Side-chain swaps in a minibinder against regulator of ribonuclease activity B

The target is regulator of ribonuclease activity B from Klenkia, possibly just one domain of it.

Target sequence: MRPTDIAAVVRVLSALQVHLLSGDLPPQLTSSLGRHLVTAGLLEAGATPADVLLALDDLAARLRSGGEAPEVSGETRHLVGFVTREQADAFAAGAARRAGDEVTGPVAAEEGRWVDEVQWQVTVRVTEPPMSPAFDARIAGLHALADGLHGHLGGWEA

Starting binder: MKYKIDLIKGKFTGDPSISLILRYIVNMEKYLEKKKDSKKVKKLKKELKKLKKQNKKMILEEIDKL

The predicted pose of the binder on its target:
Amino acid sequence: MRPTDIAAVVRVLSALQVHLLSGDLPPQLTSSLGRHLVTAGLLEAGATPADVLLALDDLAARLRSGGEAPEVSGETRHLVGFVTREQADAFAAGAARRAGDEVTGPVAAEEGRWVDEVQWQVTVRVTEPPMSPAFDARIAGLHALADGLHGHLGGWEA
Amino acid sequence: MKYKIDLIKGKFTGDPSISLILRYIVNMEKYLEKKKDSKKVKKLKKELKKLKKQNKKMILEEIDKL
Repeated sequence: MRPTDIAAVVRVLSALQVHLLSGDLPPQLTSSLGRHLVTAGLLEAGATPADVLLALDDLAARLRSGGEAPEVSGETRHLVGFVTREQADAFAAGAARRAGDEVTGPVAAEEGRWVDEVQWQVTVRVTEPPMSPAFDARIAGLHALADGLHGHLGGWEA
Repeated sequence: MKYKIDLIKGKFTGDPSISLILRYIVNMEKYLEKKKDSKKVKKLKKELKKLKKQNKKMILEEIDKL
């Protein structure tokens, strides 16, 4: 495939990404894209608009790198904040019981990062690659644990 | 620290990739999808919108380099 053809395809995929993020695509078009991507083996059946968006991004990234997917390796650290030490301790204990998790804290909430009521933060190290279903499942579990303990989600860092 | 994606402030720092920010956005939207609109949830949705705007800007900038 010629470099100019690859660049043109990347531009089209990226334009679709921007419109999906903006909510500007008709639902019928998004569904049609999803079905074609499933047929092509790039998505599983039942794909949501978010799944379509991720598939387009993955495809564009591979085309920019000559057909090889850029590997995002390494670990991510997920931060959850708590009003009380008791909630933070319970979260840390719950997260530590999960296979593969490494937990740091609770420690005093990082100044300037959290809303004022958050006094404690816990960091969970996740080693699953961020571009994987295993990562998504791990994050959903951490979110559920945090929610049951009134945790404030603080984001990712690496 | 290489990068940080900060949901409390709706921004990122360092040099996260388009794909990493996008994955974060998708995971957060899945989390928020079935939540009732409490004051906390509405604030999270607002900050997530800021991250989406920043991600779109990055995508458009990459297109301009082609």

The structures here were computed, so every effect on binding is a prediction and not a measurement.

The first mutant combined L20F and N27F. Binder Leu20 had rested against target Pro130, while Asn27 hydrogen-bonded to target Asp136 and touched Ile139. Predicted binding was essentially unaffected, and the starting design remained the current lead. Phe20 reached target Val72 and Trp156, and Phe27 lay against Asp136, Ile139, His143 and Trp156. The added ring contact may have offset the lost hydrogen bond.

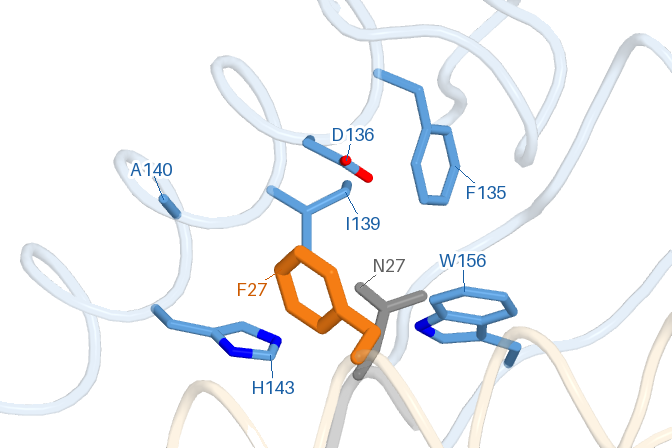
N27F near target Asp136, Ile139, His143 and Trp156, with the old side chain gray, the new one orange and target residues blue. Only one of the repeated predictions is pictured each time, with dashes for its possible hydrogen bonds; the discussion ignores those that don't recur across predictions.

Next came K9I with L66G. Binder Lys9 had donated a hydrogen bond to the backbone of target Gly112, and the terminal Leu66 had covered target Val10 and Arg11. Predicted binding dropped sharply, and no reliable complex emerged. Isoleucine cannot make that side-chain hydrogen bond and glycine has no side chain to bury, so either swap could have been responsible.

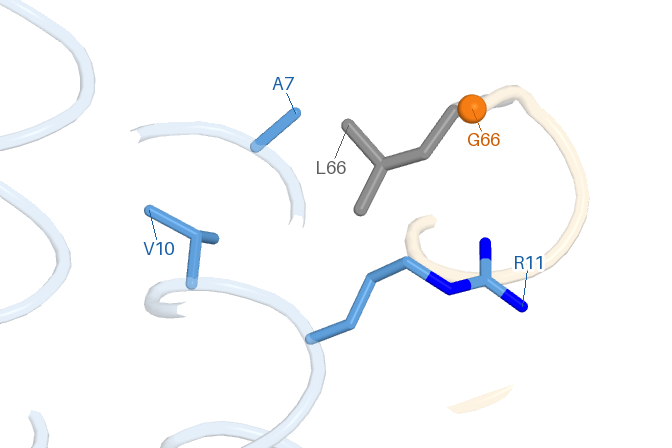
L66G beside target Ala7, Val10 and Arg11.

K40L and I59S both altered the binder's second helix. Lys40 had lain along target His152 and hydrogen-bonded to the Gly151 backbone, while Ile59 sat against target Ser14 and Val18. The pair was predicted to make the binder far worse at holding the target, with its placement left uncertain. Losing a hydrogen-bond donor and a hydrophobic contact together was a plausible cause.

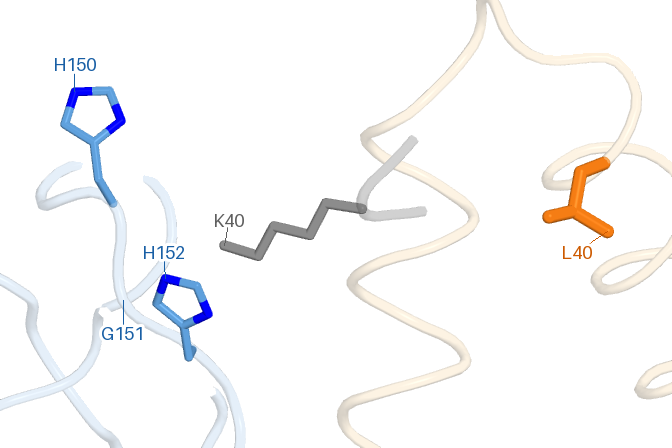
K40L, overlaid on the lead's pose, near target His150, Gly151 and His152.

Another mutant paired I18L with Y24Q. Binder Ile18 had only grazed target Asp57, whereas Tyr24 lay over Gly155 and Trp156 on a target strand. The computed verdict was strongly unfavorable, and there was no trustworthy pose to inspect. Glutamine gave up an aromatic ring and leucine changed the branching within the first helix, but neither could be singled out.

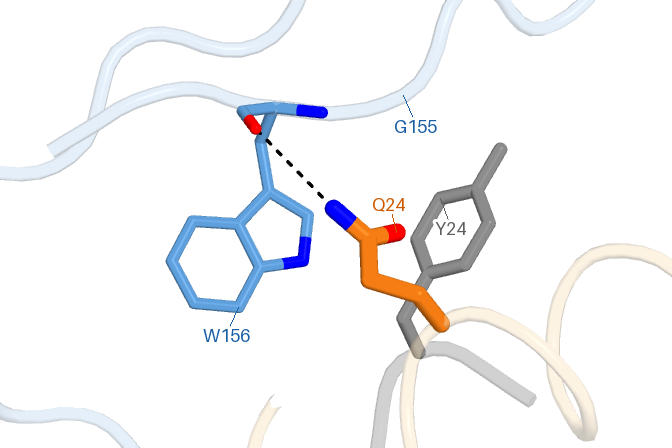
Y24Q next to target Gly155 and Trp156.

L22I and L66F followed. Binder Leu22 had nestled against target Leu53, Leu54 and Asp57, and Leu66 against Val10 and Arg11. This mutant was predicted to bind much like the current lead, which stayed in place. Ile22 kept Leu53 and Asp57 but lost Leu54, while Phe66 spread across target Ile6, Ala7, Val10 and Arg64. Both sites stayed hydrophobic, which probably explained the tolerance.

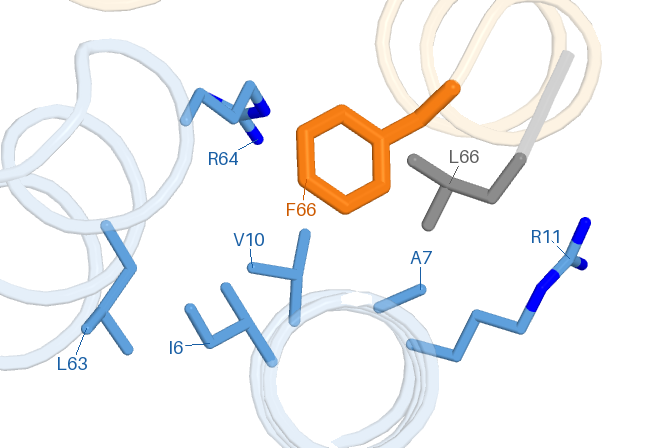
L66F among target Ile6, Ala7, Val10, Arg11 and Arg64.

K4R was then examined with Y24L. Binder Lys4 had touched target Glu157 while sitting near the like-charged Arg113, and Tyr24 had covered Gly155 and Trp156. Predicted binding was greatly diminished, and the model could not settle on an arrangement. Arginine kept a positive charge in a bulkier form and leucine removed the ring, though which mattered was unclear.

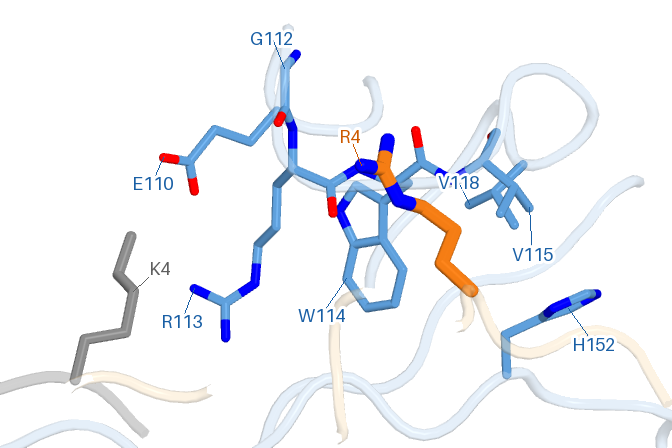
K4R, overlaid on the lead's pose, with target Glu110, Arg113, Trp114 and Val115.

I5V and I21A each shortened a binder side chain. Ile5 had paired with target Trp156 through a backbone hydrogen bond, and Ile21 had no consistent target contact. Predicted binding rose, and this mutant became the current lead, carrying both swaps forward. Val5 kept the backbone bond and Ala21 stayed away from the target, but binder Leu7 gained contact with target Gly154, and Ile8 with Arg113. Less bulk may have let the loop after the binder's strand settle closer, although the swapped residues' own contacts did not explain the gain.

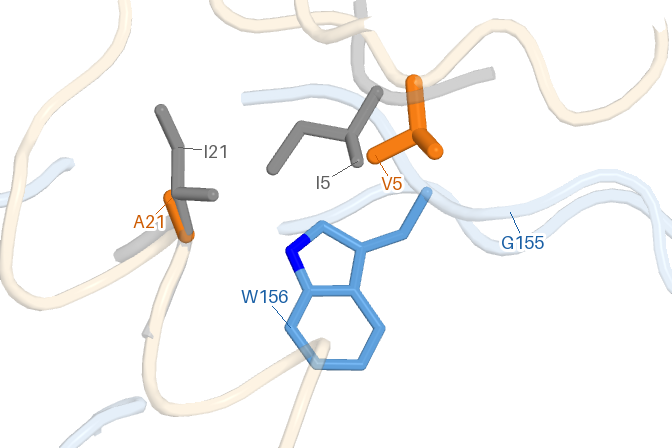
I5V and I21A, with target Gly155 and Trp156.

On that background came L7M and R23E. Binder Leu7 had rested on target Leu153 and Gly154. Arg23 had formed a salt bridge with target Asp136, hydrogen-bonded to the Pro130 and Ser132 backbones, and touched Leu54, Met131 and Phe135. The prediction made this binder far worse at holding the target, with no dependable pose. Placing a negative charge beside Asp136 was an obvious suspect, but the methionine could also have contributed.

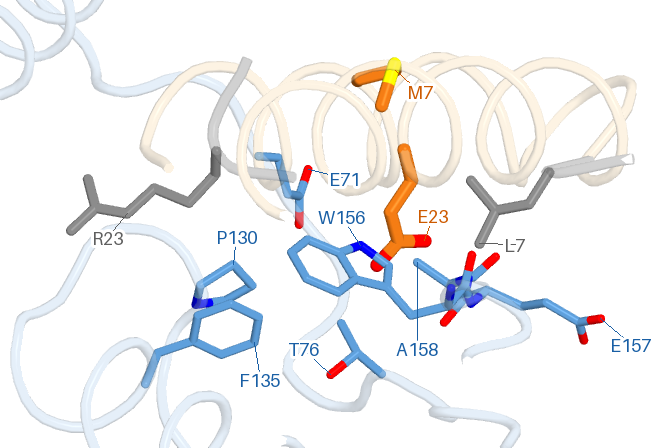
R23E and L7M, overlaid on the lead's pose, with target Glu71, Pro130, Phe135 and Trp156.

K40Q was combined with K52V. Binder Lys40 had engaged target Gly151 and His152, and Lys52 had leaned on target Leu21. The modeled verdict was heavily unfavorable, again without a credible complex. Both mutants lacking Lys40 had fared badly, suggesting that its reach or charge mattered, although each carried a second swap. Here valine, a relatively poor helix former, might also have hurt.

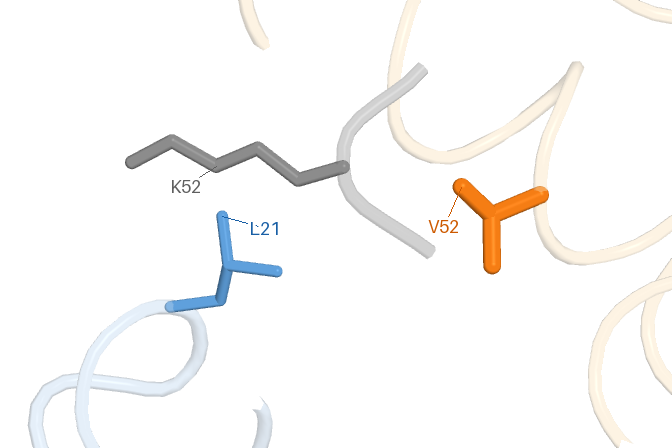
K52V, overlaid on the lead's pose, beside target Leu21.

Y3F and K56D came next. Binder Tyr3 had lain along target Trp156, Glu157 and Ala158, with a backbone hydrogen bond to Ala158. Lys56 had touched target Val18 and Leu21 and hydrogen-bonded to Ser22. The mutant was predicted to bind about as well as the current lead and was not adopted. Phe3 lost Glu157 and Asp56 lost Leu21, but their hydrogen bonds survived, so neither the hydroxyl nor the positive charge seemed essential.

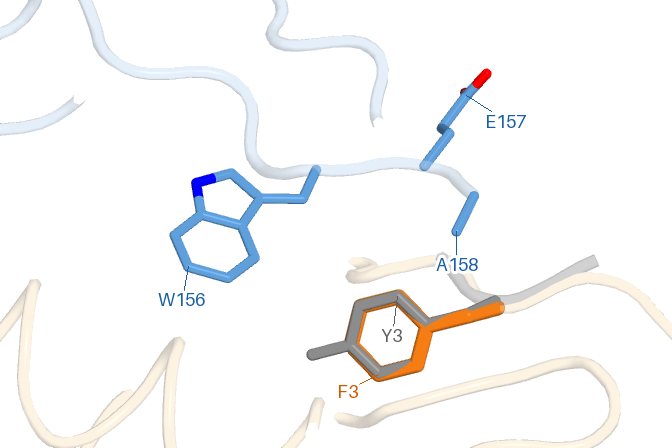
Y3F along target Trp156, Glu157 and Ala158.

S17A was tested alongside Y24F. Binder Ser17, in the loop before the first helix, had no lasting target contact, and Tyr24 still covered target Gly155 and Trp156. Expected binding was severely diminished, and the binder could not be placed reliably. Each swap removed only a hydroxyl, and the contacts offered no explanation. A serine in such a spot can cap a helix, so an effect on the binder's own shape was possible.

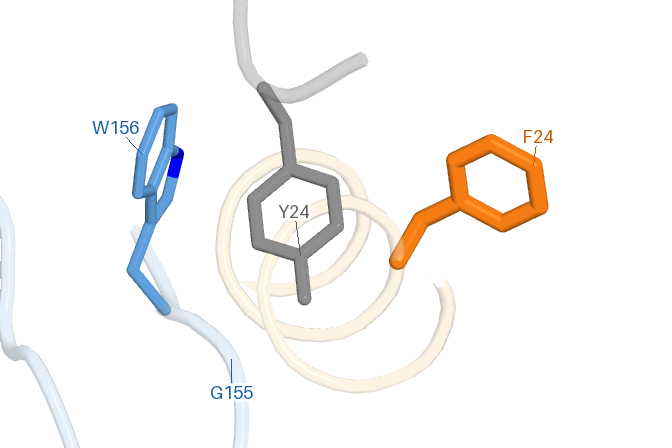
Y24F, overlaid on the lead's pose, by target Gly155 and Trp156.

The following mutant carried L7D and L66M. Binder Leu7 had sat on target Leu153 and Gly154, and Leu66 on target Ala7 and Val10. Predicted binding fell steeply. Met66 kept the same partners, but Asp7 lost its hold and the binder shifted. Binder Tyr3 and Lys4 came away from target Ala158 and Glu157, while binder Asp15 found a salt bridge with Arg64. Putting a charge on a hydrophobic patch probably loosened the neighboring strand pairing.

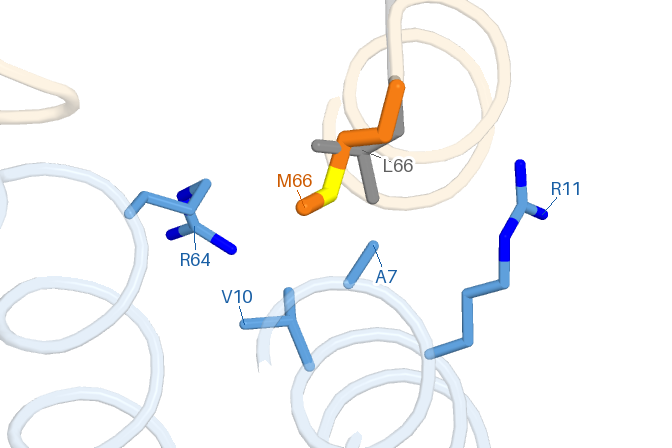
L66M near target Ala7, Val10, Arg11 and Arg64.

L22S was paired with I63L. Binder Leu22 had contacted target Leu53, Leu54 and Asp57, while Ile63 touched target Ser14 and made a backbone hydrogen bond to Arg11. The prediction left the binder worse at holding the target. Leu63 kept those interactions and added Val10, but Ser22 only brushed Leu54 and Asp57. Since isoleucine had been tolerated at position 22, lost hydrophobic bulk there was the likelier cause.

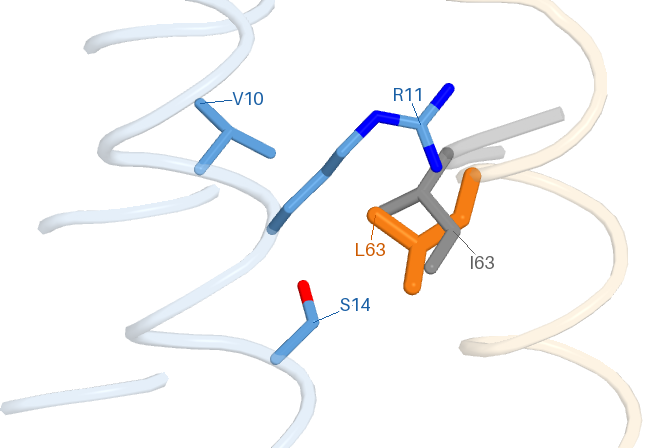
I63L against target Val10, Arg11 and Ser14.

Then came M1F and L60I. Binder Met1 had made only glancing contact with target Ala158, and Leu60 had pressed against target Val18. The computed verdict was very unfavorable, and no convincing pose was found. Isoleucine branches close to the backbone and might have fitted the helix poorly, but the old contacts did not account for so large a change.

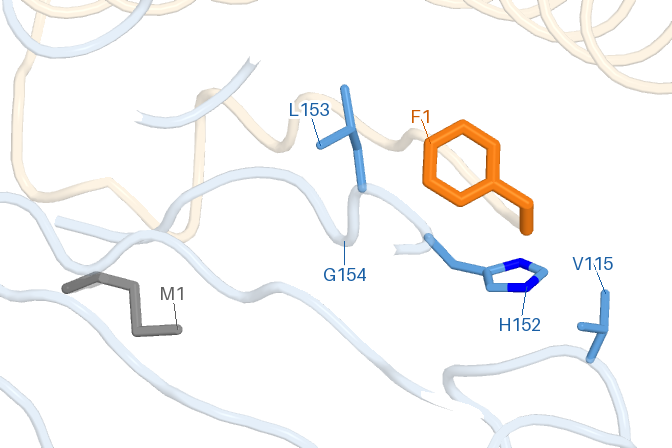
M1F, overlaid on the lead's pose, with target Val115, His152, Leu153 and Gly154.

M28Y and K35H went in together. Binder Met28 had touched target Leu153, and Lys35 had formed a salt bridge with target Asp147. This mutant was predicted to bind worse than the current lead. Neither new residue held a steady contact, and binder Arg23 lost its hydrogen bond to target Ser132. Histidine is shorter than lysine and mostly uncharged, while tyrosine is stiffer than methionine, so both may have fitted less well.

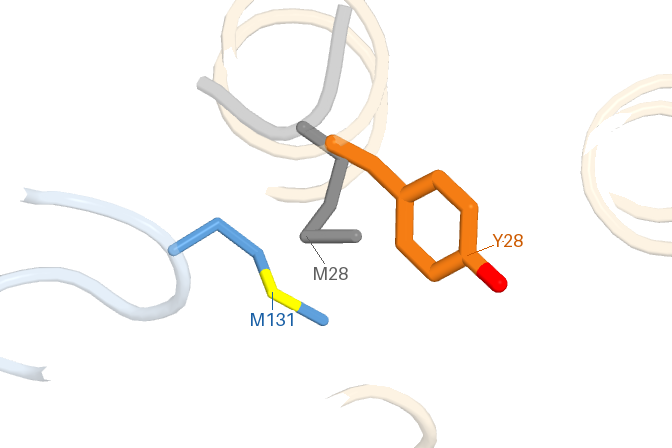
M28Y and target Met131, with the old binder overlaid on the mutant's pose.

Y24Q returned, this time with L20I. Binder Leu20 had contacted target Pro130, Met131 and Trp156, and Tyr24 had covered Gly155 and Trp156. Predicted binding was enhanced, and the mutant became the current lead with both swaps retained. Ile20 touched target Val72, Met131 and Trp156, and Gln24 hydrogen-bonded to Trp156 while still lying against it. Binder Leu7 gained a backbone hydrogen bond to target Gly154, although Arg23 lost its bonds to the Pro130 and Ser132 backbones.

A closer fit along the target strand was the likely benefit. Y24Q had fared very badly with I18L on the starting design, so its effect apparently depended on the surrounding residues, and it could not take the credit alone.

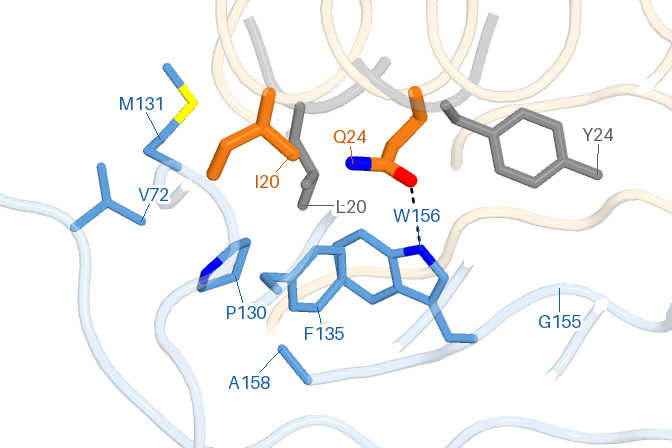
L20I and Y24Q among target Val72, Pro130, Met131, Gly155 and Trp156.

L7F and I25F were made on this lead. Binder Leu7 had stretched across target Leu153, Gly154 and Gly155, with its backbone bonded to Gly154, while Ile25 scarcely reached target Leu21. Predicted binding plunged, leaving the pose unresolved. Either ring might have crowded a space that had suited a smaller aliphatic side chain.

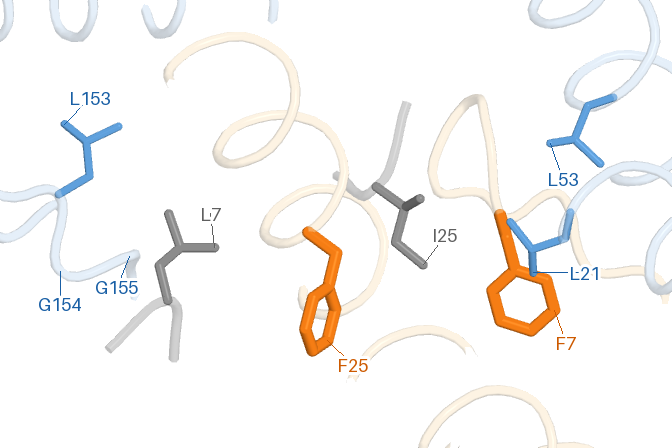
L7F and I25F, overlaid on the lead's pose, with target Leu21, Leu53, Leu153 and Gly154.

L7F was also combined with D6G. Binder Asp6 had only skimmed target Gly154, next to Leu7's contacts along the same strand. The binder was predicted to be far worse at holding the target. Phe7 made no stable contact, Gly6 made only faint ones, and binder Ile8 lost target Trp114 and Gly154. Glycine may have loosened the strand, but every mutant replacing Leu7 had done badly, which pointed to a need for leucine's shape.

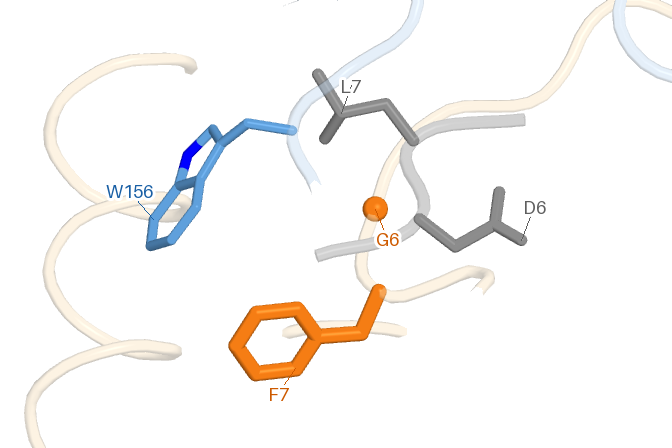
L7F and D6G with target Trp156, the old binder overlaid on the mutant's pose.

I8W was tried with I18E. Binder Ile8 had fitted against target Arg113, Trp114 and Gly154, and Ile18 had lightly touched target Asp57 and Arg64. The predicted verdict was strongly unfavorable. Trp8 contacted Trp114 and Val115 but lost Arg113 and Gly154. Glu18 formed no salt bridge with Arg64, and binder Ser19 lost its hydrogen bond to Asp57. The large ring may have displaced the loop, or Asp57 may have repelled the glutamate.

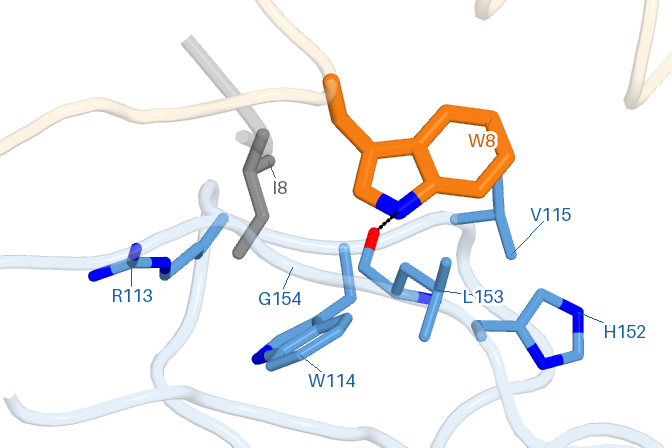
I8W among target Arg113, Trp114, Val115 and Gly154.

The best design overall carried I5V, L20I, I21A and Y24Q, and was predicted to bind far better than the start, with a confidently modeled interface.

Final binder: MKYKVDLIKGKFTGDPSISIALRQIVNMEKYLEKKKDSKKVKKLKKELKKLKKQNKKMILEEIDKL

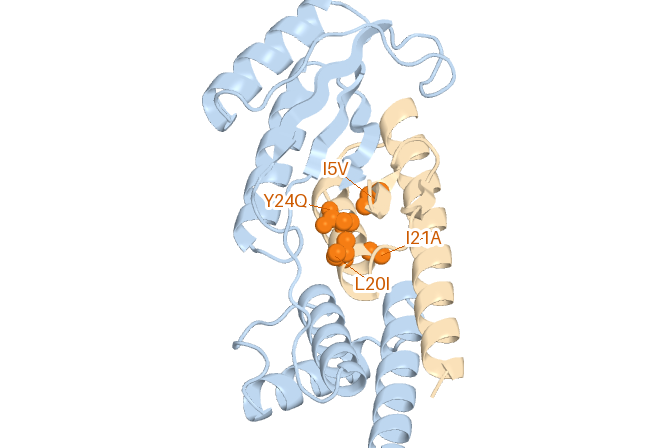
The final complex, with the target pale blue, the binder pale orange and the changed side chains as orange spheres.

Since all swaps came in pairs, the preferences at single positions were inferences. The predictions favored a binder strand paired through its backbone with target Gly154, Trp156 and Ala158, with Val5, Leu7 and Ile8 supplying modest aliphatic side chains. In the binder's first helix, they favored Ile20 and Gln24 together around target Trp156, a small residue at 21 alongside Val5, and a hydrophobic residue at 22 facing target Leu53 and Leu54.

They also favored keeping binder Arg23 opposite target Asp136, Lys35 opposite Asp147 and Lys40 at the Gly151 backbone. Hydrophobic residues at binder positions 59, 60, 63 and 66 suited the target helix bearing Val10, Ser14 and Val18. The changes to avoid, by these predictions, were replacing Leu7, enlarging Ile8, putting acids near the target's aspartates, and trimming hydrophobic contacts down to serine or glycine.